Editing a nanobody against a PRD domain-containing protein

The starting design was a nanobody modelled against a largely helical PRD domain-containing protein, touching it with all three CDRs and part of the framework. Every structure and binding outcome here was computed, not measured.

Target: MRRTVMDDQLALRIQLFREGGQVKPEVADFVAAELAALEAEGHLVTEATAAMLTSHLMMAVGRLLNGEPIEQFLTDDQVAAELADHPEAVVRARAVAARAERELGAALPESEINFLGMHLAVLARHSPPAATS

Starting nanobody: QVQLQESGGGLVQAGGSLRLSCAASRSDYITSEANWYRQPPGMQRELVATILPDGITLYADSVKGRFTISRDRARNTVYLQMNSLKPEDTGVYYCNAAMRSRRSSMLEQYWGQGTQVTVSS

Folding the sequences together gives this model.
């Protein structure tokens, strides 16, 4: 792998969440690790491709740990229809959610797992096919 | 075809103020996260400010306390109020936002065309 260091501008976005006090440091560390794992799997993970995923995951986990309400999402039928062609994104979203629960005690509801899956599907669309693992 | 349309750039003396606006070209689109980036002359584009769906704001250290990002949901417009401008703030300012139509759950990124801000000493 040519690159083992996170994109500088994406790392800056994560640092702004830390400095703004929006999330605990452990949440920011978790999100950074998940982004690095996605890059290690062959995804293109930069500010241009992953800013929205980063912000979404950061706030979803952070609000959950703070006991804050998570916003309502589209109906399960609409989300399921969007994800029907992206089974790998769903698998990744569930794996991320399992790690969030294990590492942070953050039990993401199904609606958040589905929205994470949609963000991951968008990331995969903008990434080259995995050549190695 | 939806686009983001930026306005409010121009030439201003150091210490002055400008207000940038960024609006979706179609009213049937819903904006979520919005960002302002800037590209100084001869440099790469850098994040300036972010506003999240719930209204939380983030700012680069170089603009903190001088710039304010805000959103008018009724007008579907994002603003960047820039006060106490410095020559170092010179650059092309780009609006970027995640948007979806009301008929889709998928958020996609959209970029404005850029608006020039020039701060003279």
């Amino acid at each position: 792998m040519r690159r083992t260091v996170m994109d500088d501008q994406l790392a800056l976005r994560i640092q702004l969440f830390r400095e703004g006090g929006q999330v605990k440091p452990e949440v920011a560390d978790f999100v950074a690790a998940e982004l690095a794992a996605l890059e290690a799997e062959g995804h293109l993970v930069t500010e241009a491709t992953a800013a929205m995923l980063t912000s979404h995951l950061m706030m979803a986990v952070g609000r959950l740990l703070n006991g804050e309400p998570i916003e309502q999402f589209l109906t399960d039928d609409q989300v399921a229809a969007e994800l029907a062609d992206h089974p790998e994104a769903v698998v990744r979203a569930r794996a991320v959610a399992a790690r969030a629960e294990r590492e942070l005690g953050a039990a993401l509801p199904e609606s958040e797992i589905n929205f994470l899956g949609m963000h991951l599907a968008v990331l995969a669309r903008h990434s080259p096919p995995a050549a190695t693992s | 075809q939806v686009q983001l349309q930026e306005s409010g750039g121009g030439l201003v003396q150091a210490g002055g103020s400008l207000r940038l606006s960024c609006a979706a070209s179609r009213s049937d689109y819903i904006t979520s996260e919005a960002n302002w980036y800037r590209q100084p002359p001869g440099m790469q584009r850098e994040l300036v400010a972010t506003i999240l769906p719930d209204g939380i704001t983030l700012y680069a250290d170089s603009v903190k306390g001088r710039f304010t990002i805000s959103r008018d949901r009724a007008r579907n417009t994002v603003y960047l109020q820039m006060n106490s401008l410095k020559p170092e703030d010179t650059g092309v300012y780009y609006c970027n936002a995640a948007m979806r139509s009301r008929r889709s759950s998928m958020l996609e990124q959209y970029w404005g065309q850029g608006t020039q801000v020039t701060v003279s000493s």

Numbering runs sequentially along each chain, not by an antibody scheme. The binder's Glu33 and Asn35 met target Arg13. In CDR2, Leu52 and Leu58 lay against target Phe17, and Asp54 paired with target Arg63. In CDR3, Ser105, Met106 and Glu108 reached the target's Glu82, Val122 and Arg125, respectively.

L107T, in CDR3, ranked lower than the start. Leucine had grazed the target's His119 and Val122, and threonine grazed only Val122. Binder Glu33 also lost its salt bridge to target Arg13. A small polar side chain may support this loop poorly.

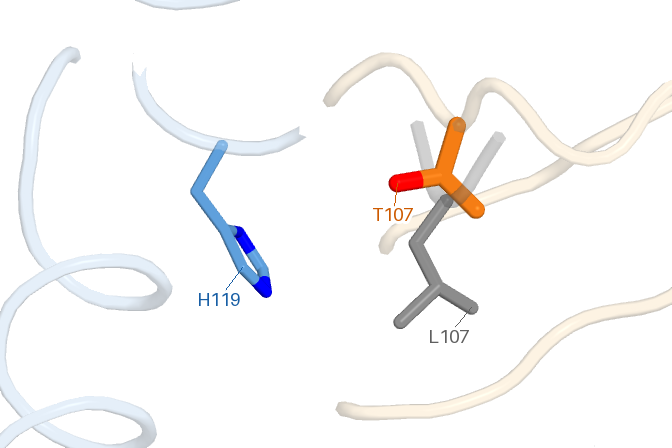
L107T near target His119, with the old side chain gray, the new one orange and target residues blue. These views use one predicted model apiece and draw its polar contacts as dashes; some don't hold up in repeat predictions, and the text doesn't count them.

M106Y was a predicted loss. Methionine had rested on the target's Val122, whereas tyrosine lay against Arg125. The rigid ring probably fitted that nonpolar spot less well than an aliphatic chain.

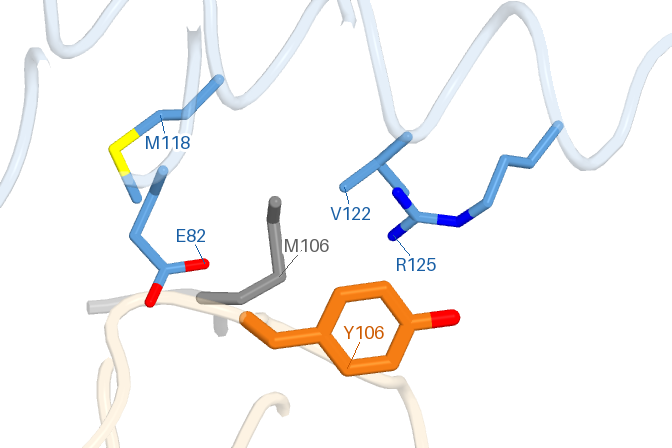
M106Y with target Glu82, Met118, Val122 and Arg125.

With L58Y, in CDR2, computed binding went down. Tyrosine kept leucine's contact with target Phe17 but traded Gln22 for Gly20, and binder Asp54 ended up near the like-charged target Glu71. The larger ring may have nudged the loop.

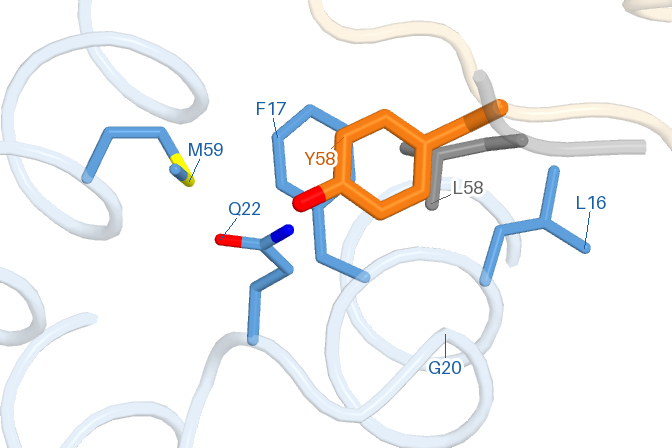
L58Y with target Phe17, Gly20 and Gln22.

L52N ranked far lower. Leucine had covered the target's Phe17 and Met59, while asparagine only brushed Met59. A polar amide seems a poor substitute on this hydrophobic patch.

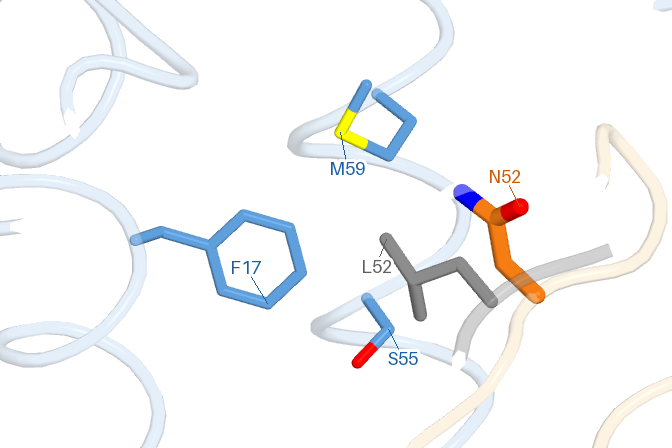
L52N with target Phe17, Ser55 and Met59.

T50S, in CDR2, left the ranking about level. Serine hydrogen-bonded to target Arg13, which threonine had hardly reached, but binder Gln109 lost its bond to the backbone of target Ala48. The two changes may have cancelled, and the start remained the running best.

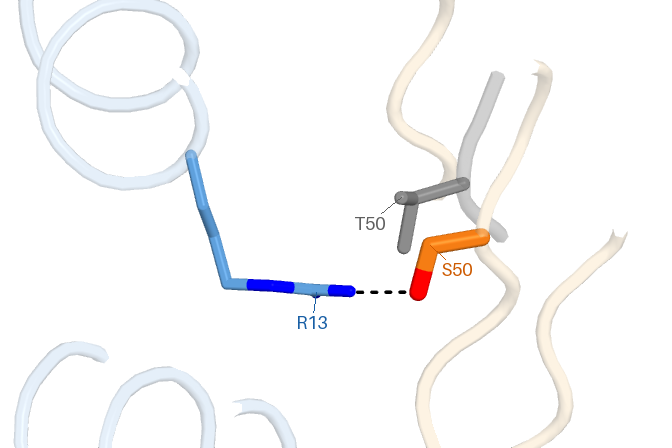
T50S beside target Arg13.

D54R+T57N+L58D+R100S was a large predicted loss. No reliable pose emerged, so new contacts could not be read. Placing arginine where aspartate had paired with target Arg63, and an acid where leucine had covered target Phe17, could both be costly, but neither was tested alone.

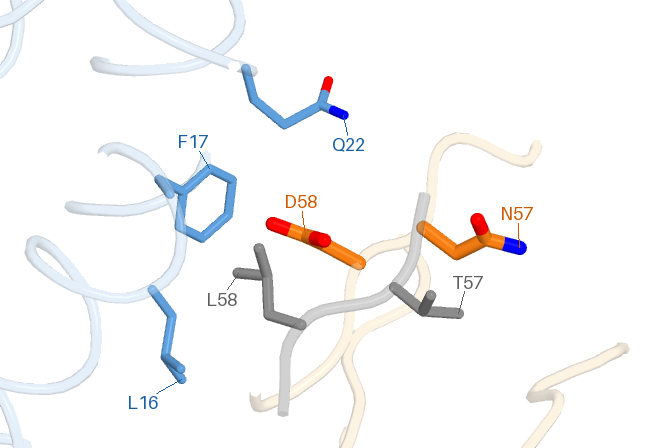
L58D and T57N with target Leu16, Phe17 and Gln22.

E33D+L52K+M106D+E108D ranked far lower, and its placement on the target was uncertain. It shortened the acids that had reached target Arg13 and Arg125 and put charges at two hydrophobic contacts. Any of these might have contributed.

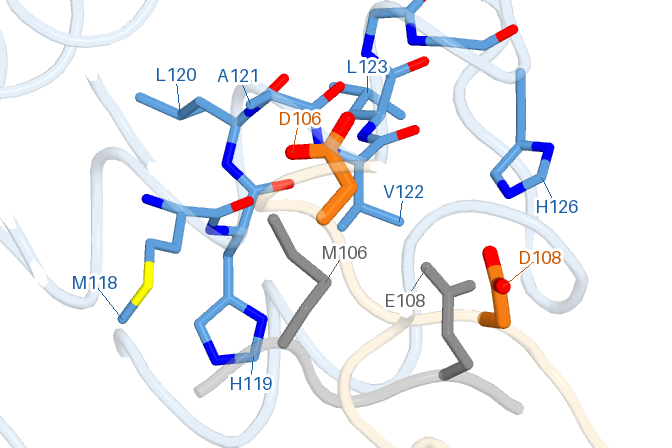
M106D and E108D, laid onto the earlier design's pose, with target Met118, Val122 and Arg125.

S105F made little difference to computed binding. Serine had touched the target's Leu74 and Glu82, and phenylalanine added Val79, Leu83 and Met118. However, binder Met106 came off target Val122, which perhaps offset the extra packing.

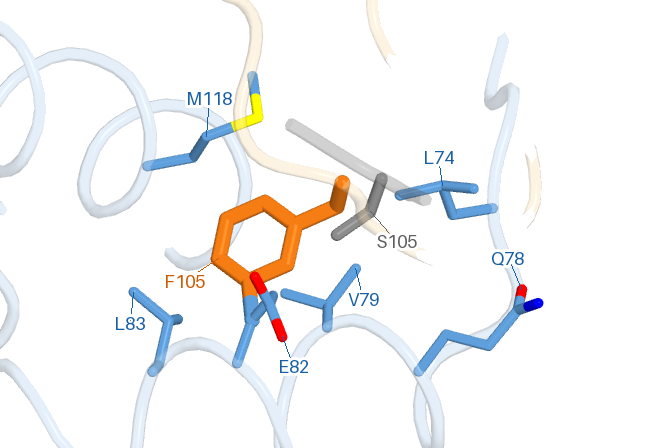
S105F with target Leu74, Val79, Glu82, Leu83 and Met118.

S105V ranked higher and became the running best. Valine lay against the target's Gln78 and Glu82, with a backbone hydrogen bond to Glu82, while binder Met106 gained target Met118. A modest aliphatic group apparently fitted without displacing its neighbor.

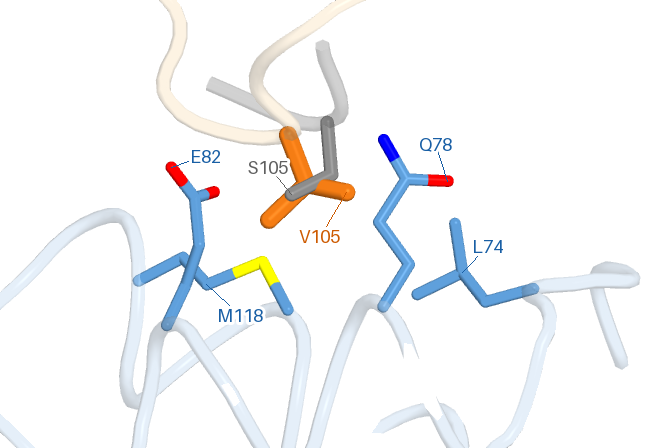
S105V with target Leu74, Gln78, Glu82 and Met118.

L107P was a predicted gain and was carried forward alongside Val105. Where leucine had made only glancing contact, proline sat against the target's Met118, His119 and Val122. Binder Ser104 and Val105 lost their hydrogen bonds to target Glu82, so the closer packing, and perhaps a stiffer loop, seem to have outweighed them.

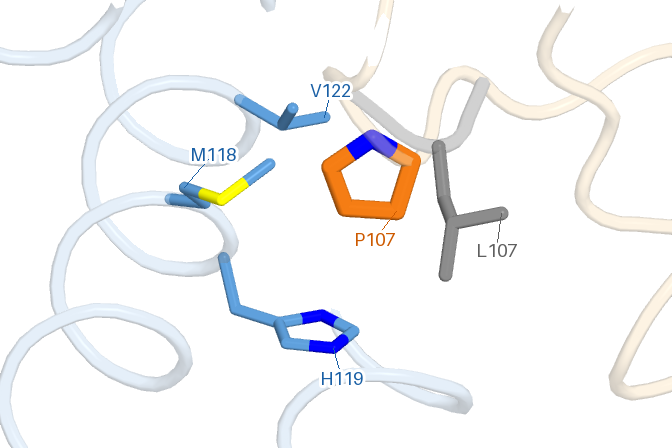
L107P with target Met118, His119 and Val122.

M106L ranked about even with the running best and was not kept. Leucine preserved methionine's contacts with target Glu82, Met118 and Val122 and added Ala121. Either aliphatic side chain appeared to serve.

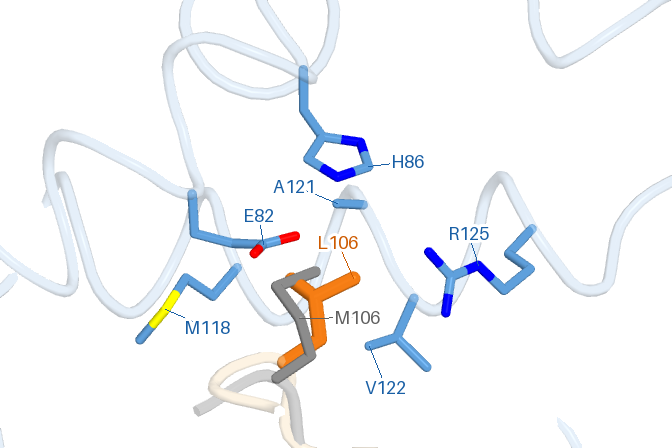
M106L with target Glu82, Met118, Ala121 and Val122.

S32N, in CDR1, was expected to hurt. Neither serine nor asparagine touched the target consistently, yet binder Pro107 lost target His119 and Val122. The local contacts do not explain that distant effect.

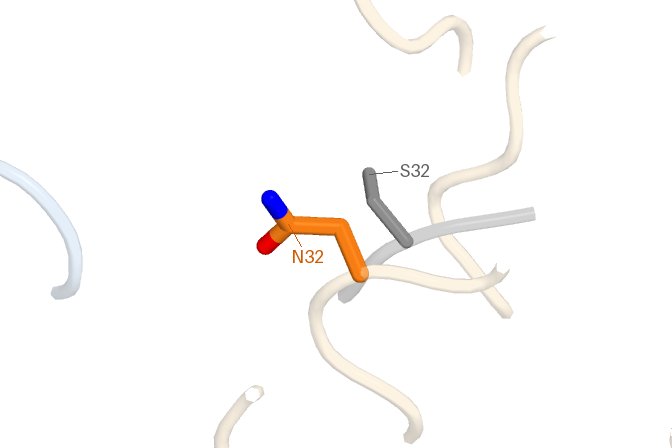
S32N, with no target residue close enough to draw.

With E33L+N35E+L52I+I56L, computed binding fell sharply. The pose shifted, and the salt bridge to target Arg13 passed from binder position 33 to Glu35. Binder Ile52 held target Met59 but not Phe17, and binder Leu56 moved from target Gln22 to Arg63 and Ile70. Keeping a salt bridge was evidently not enough, though no single edit can be blamed.

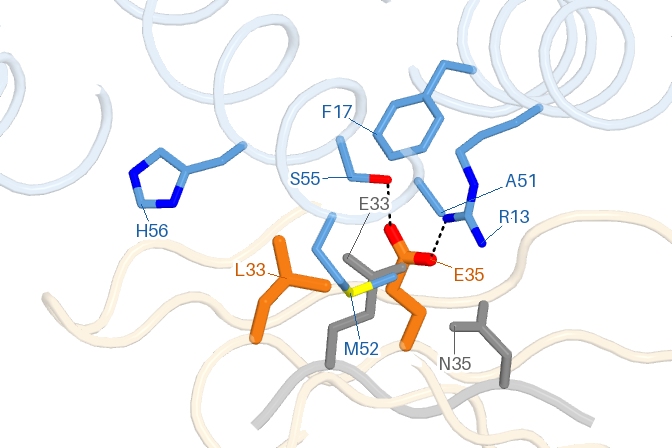
E33L and N35E with target Arg13, Met52, Ser55 and His56.

D54K+Y59I+N96F+E108A ranked lower. Binder Lys54 gave up the pairing with target Arg63 and lay against Glu71, while binder Ala108 lost glutamate's hold on target Val122, Arg125 and His126. Position 59 still only skimmed target Leu16. Binder Phe96 gained packing against target Ala48 and Met52, but this apparently could not cover the combined losses.

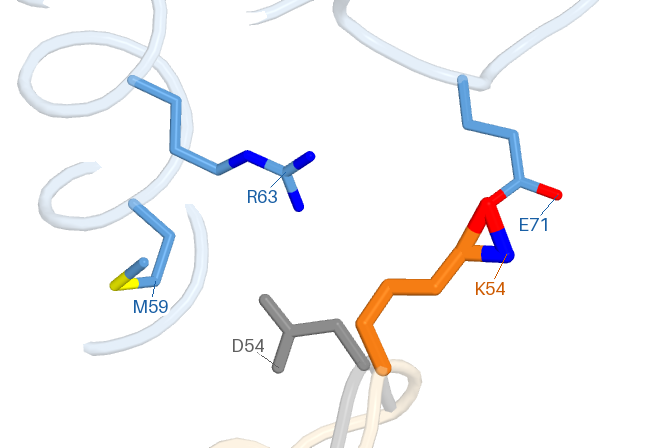
D54K with target Met59, Arg63 and Glu71.

D54Y was predicted to be roughly neutral and was set aside. Tyrosine replaced the salt bridge to target Arg63 with packing against Met59, Arg63 and Glu71, plus a hydrogen bond to the Glu71 backbone. The charge pair therefore seems replaceable when other contacts compensate.

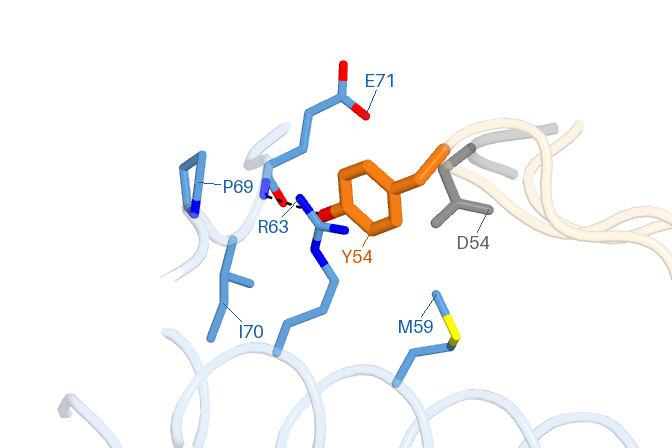
D54Y with target Met59, Arg63 and Glu71.

G55D+I56R+V105L+M106L ranked higher and became the running best. Binder Arg56 kept isoleucine's contact with target Gln22, added Met59 and formed a salt bridge to Glu68, despite lying near the positive Arg63. Binder Asp55, like glycine, had no lasting contact. Binder Leu105 exchanged target Met118 for Gln78 and regained the backbone bond to Glu82, while binder Leu106 added target His86 and Ala121. M106L alone had been neutral, so the gain probably involved the other edits, but their shares are unknown.

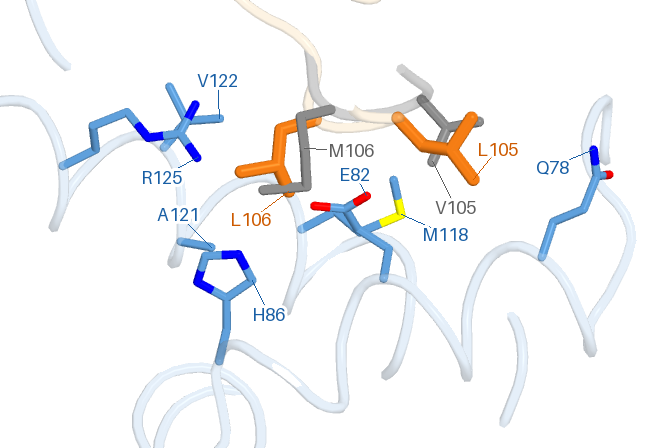
V105L and M106L with target Gln78, Glu82, His86, Met118, Ala121 and Val122.

E33Q left computed binding about unchanged, so glutamate stayed. Glutamine turned the salt bridge with target Arg13 into a hydrogen bond, kept the contacts with target Ser55 and Met52, and added a bond to the Met52 backbone. Reach and hydrogen bonding may matter more here than charge.

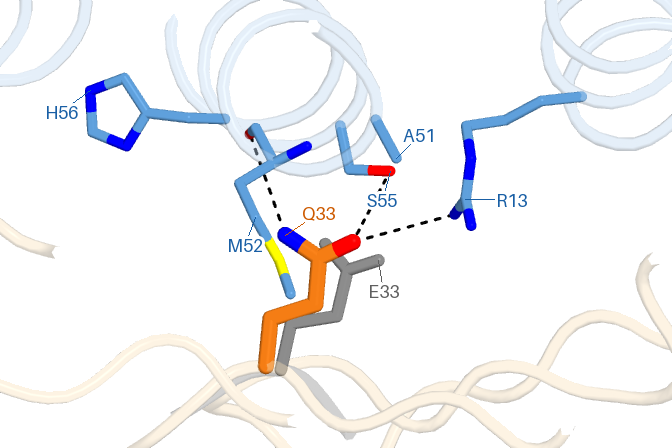
E33Q with target Arg13, Met52 and Ser55.

The best design overall carried G55D+I56R+S105L+M106L+L107P. It ranked far higher than the start, with a confidently predicted interface.

Final nanobody: QVQLQESGGGLVQAGGSLRLSCAASRSDYITSEANWYRQPPGMQRELVATILPDDRTLYADSVKGRFTISRDRARNTVYLQMNSLKPEDTGVYYCNAAMRSRRSLLPEQYWGQGTQVTVSS

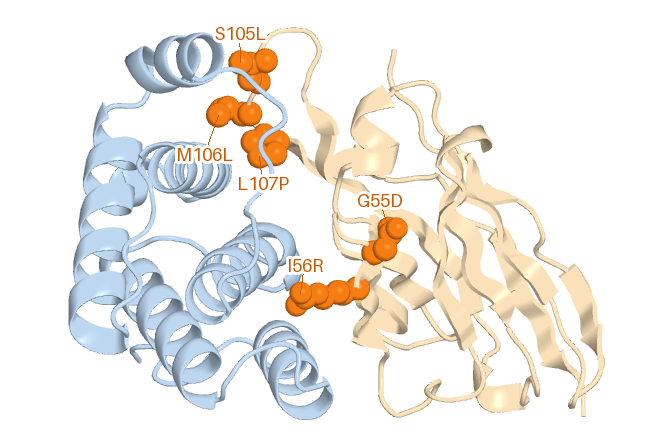
The whole final complex, with the target pale blue, the binder pale orange and side chains that differ from the start as orange spheres.

For this target, the predictions favor nonpolar packing in two places. The target's Phe17 and Met59 patch suits leucines at binder positions 52 and 58. The surface running from target Leu74 and Glu82 to Met118 and Val122 suits valine or leucine at binder position 105, methionine or leucine at 106, and proline at 107.

Around those patches, the models favor polar partners: glutamate or glutamine at binder position 33 for target Arg13, and aspartate or tyrosine at 54 for target Arg63. Binder Glu108 facing target Arg125 and binder Arg56 facing target Glu68 also look suitable, though neither was tested by a single edit.

The predictions argue against asparagine at binder positions 32 and 52, threonine at 107, and tyrosine at 58 or 106. Designs with a positive charge at 54, or with charges on the hydrophobic contacts, also ranked lower, though always in combination with other edits. Extra contacts alone did not ensure a predicted gain, particularly when a neighboring residue lost its own.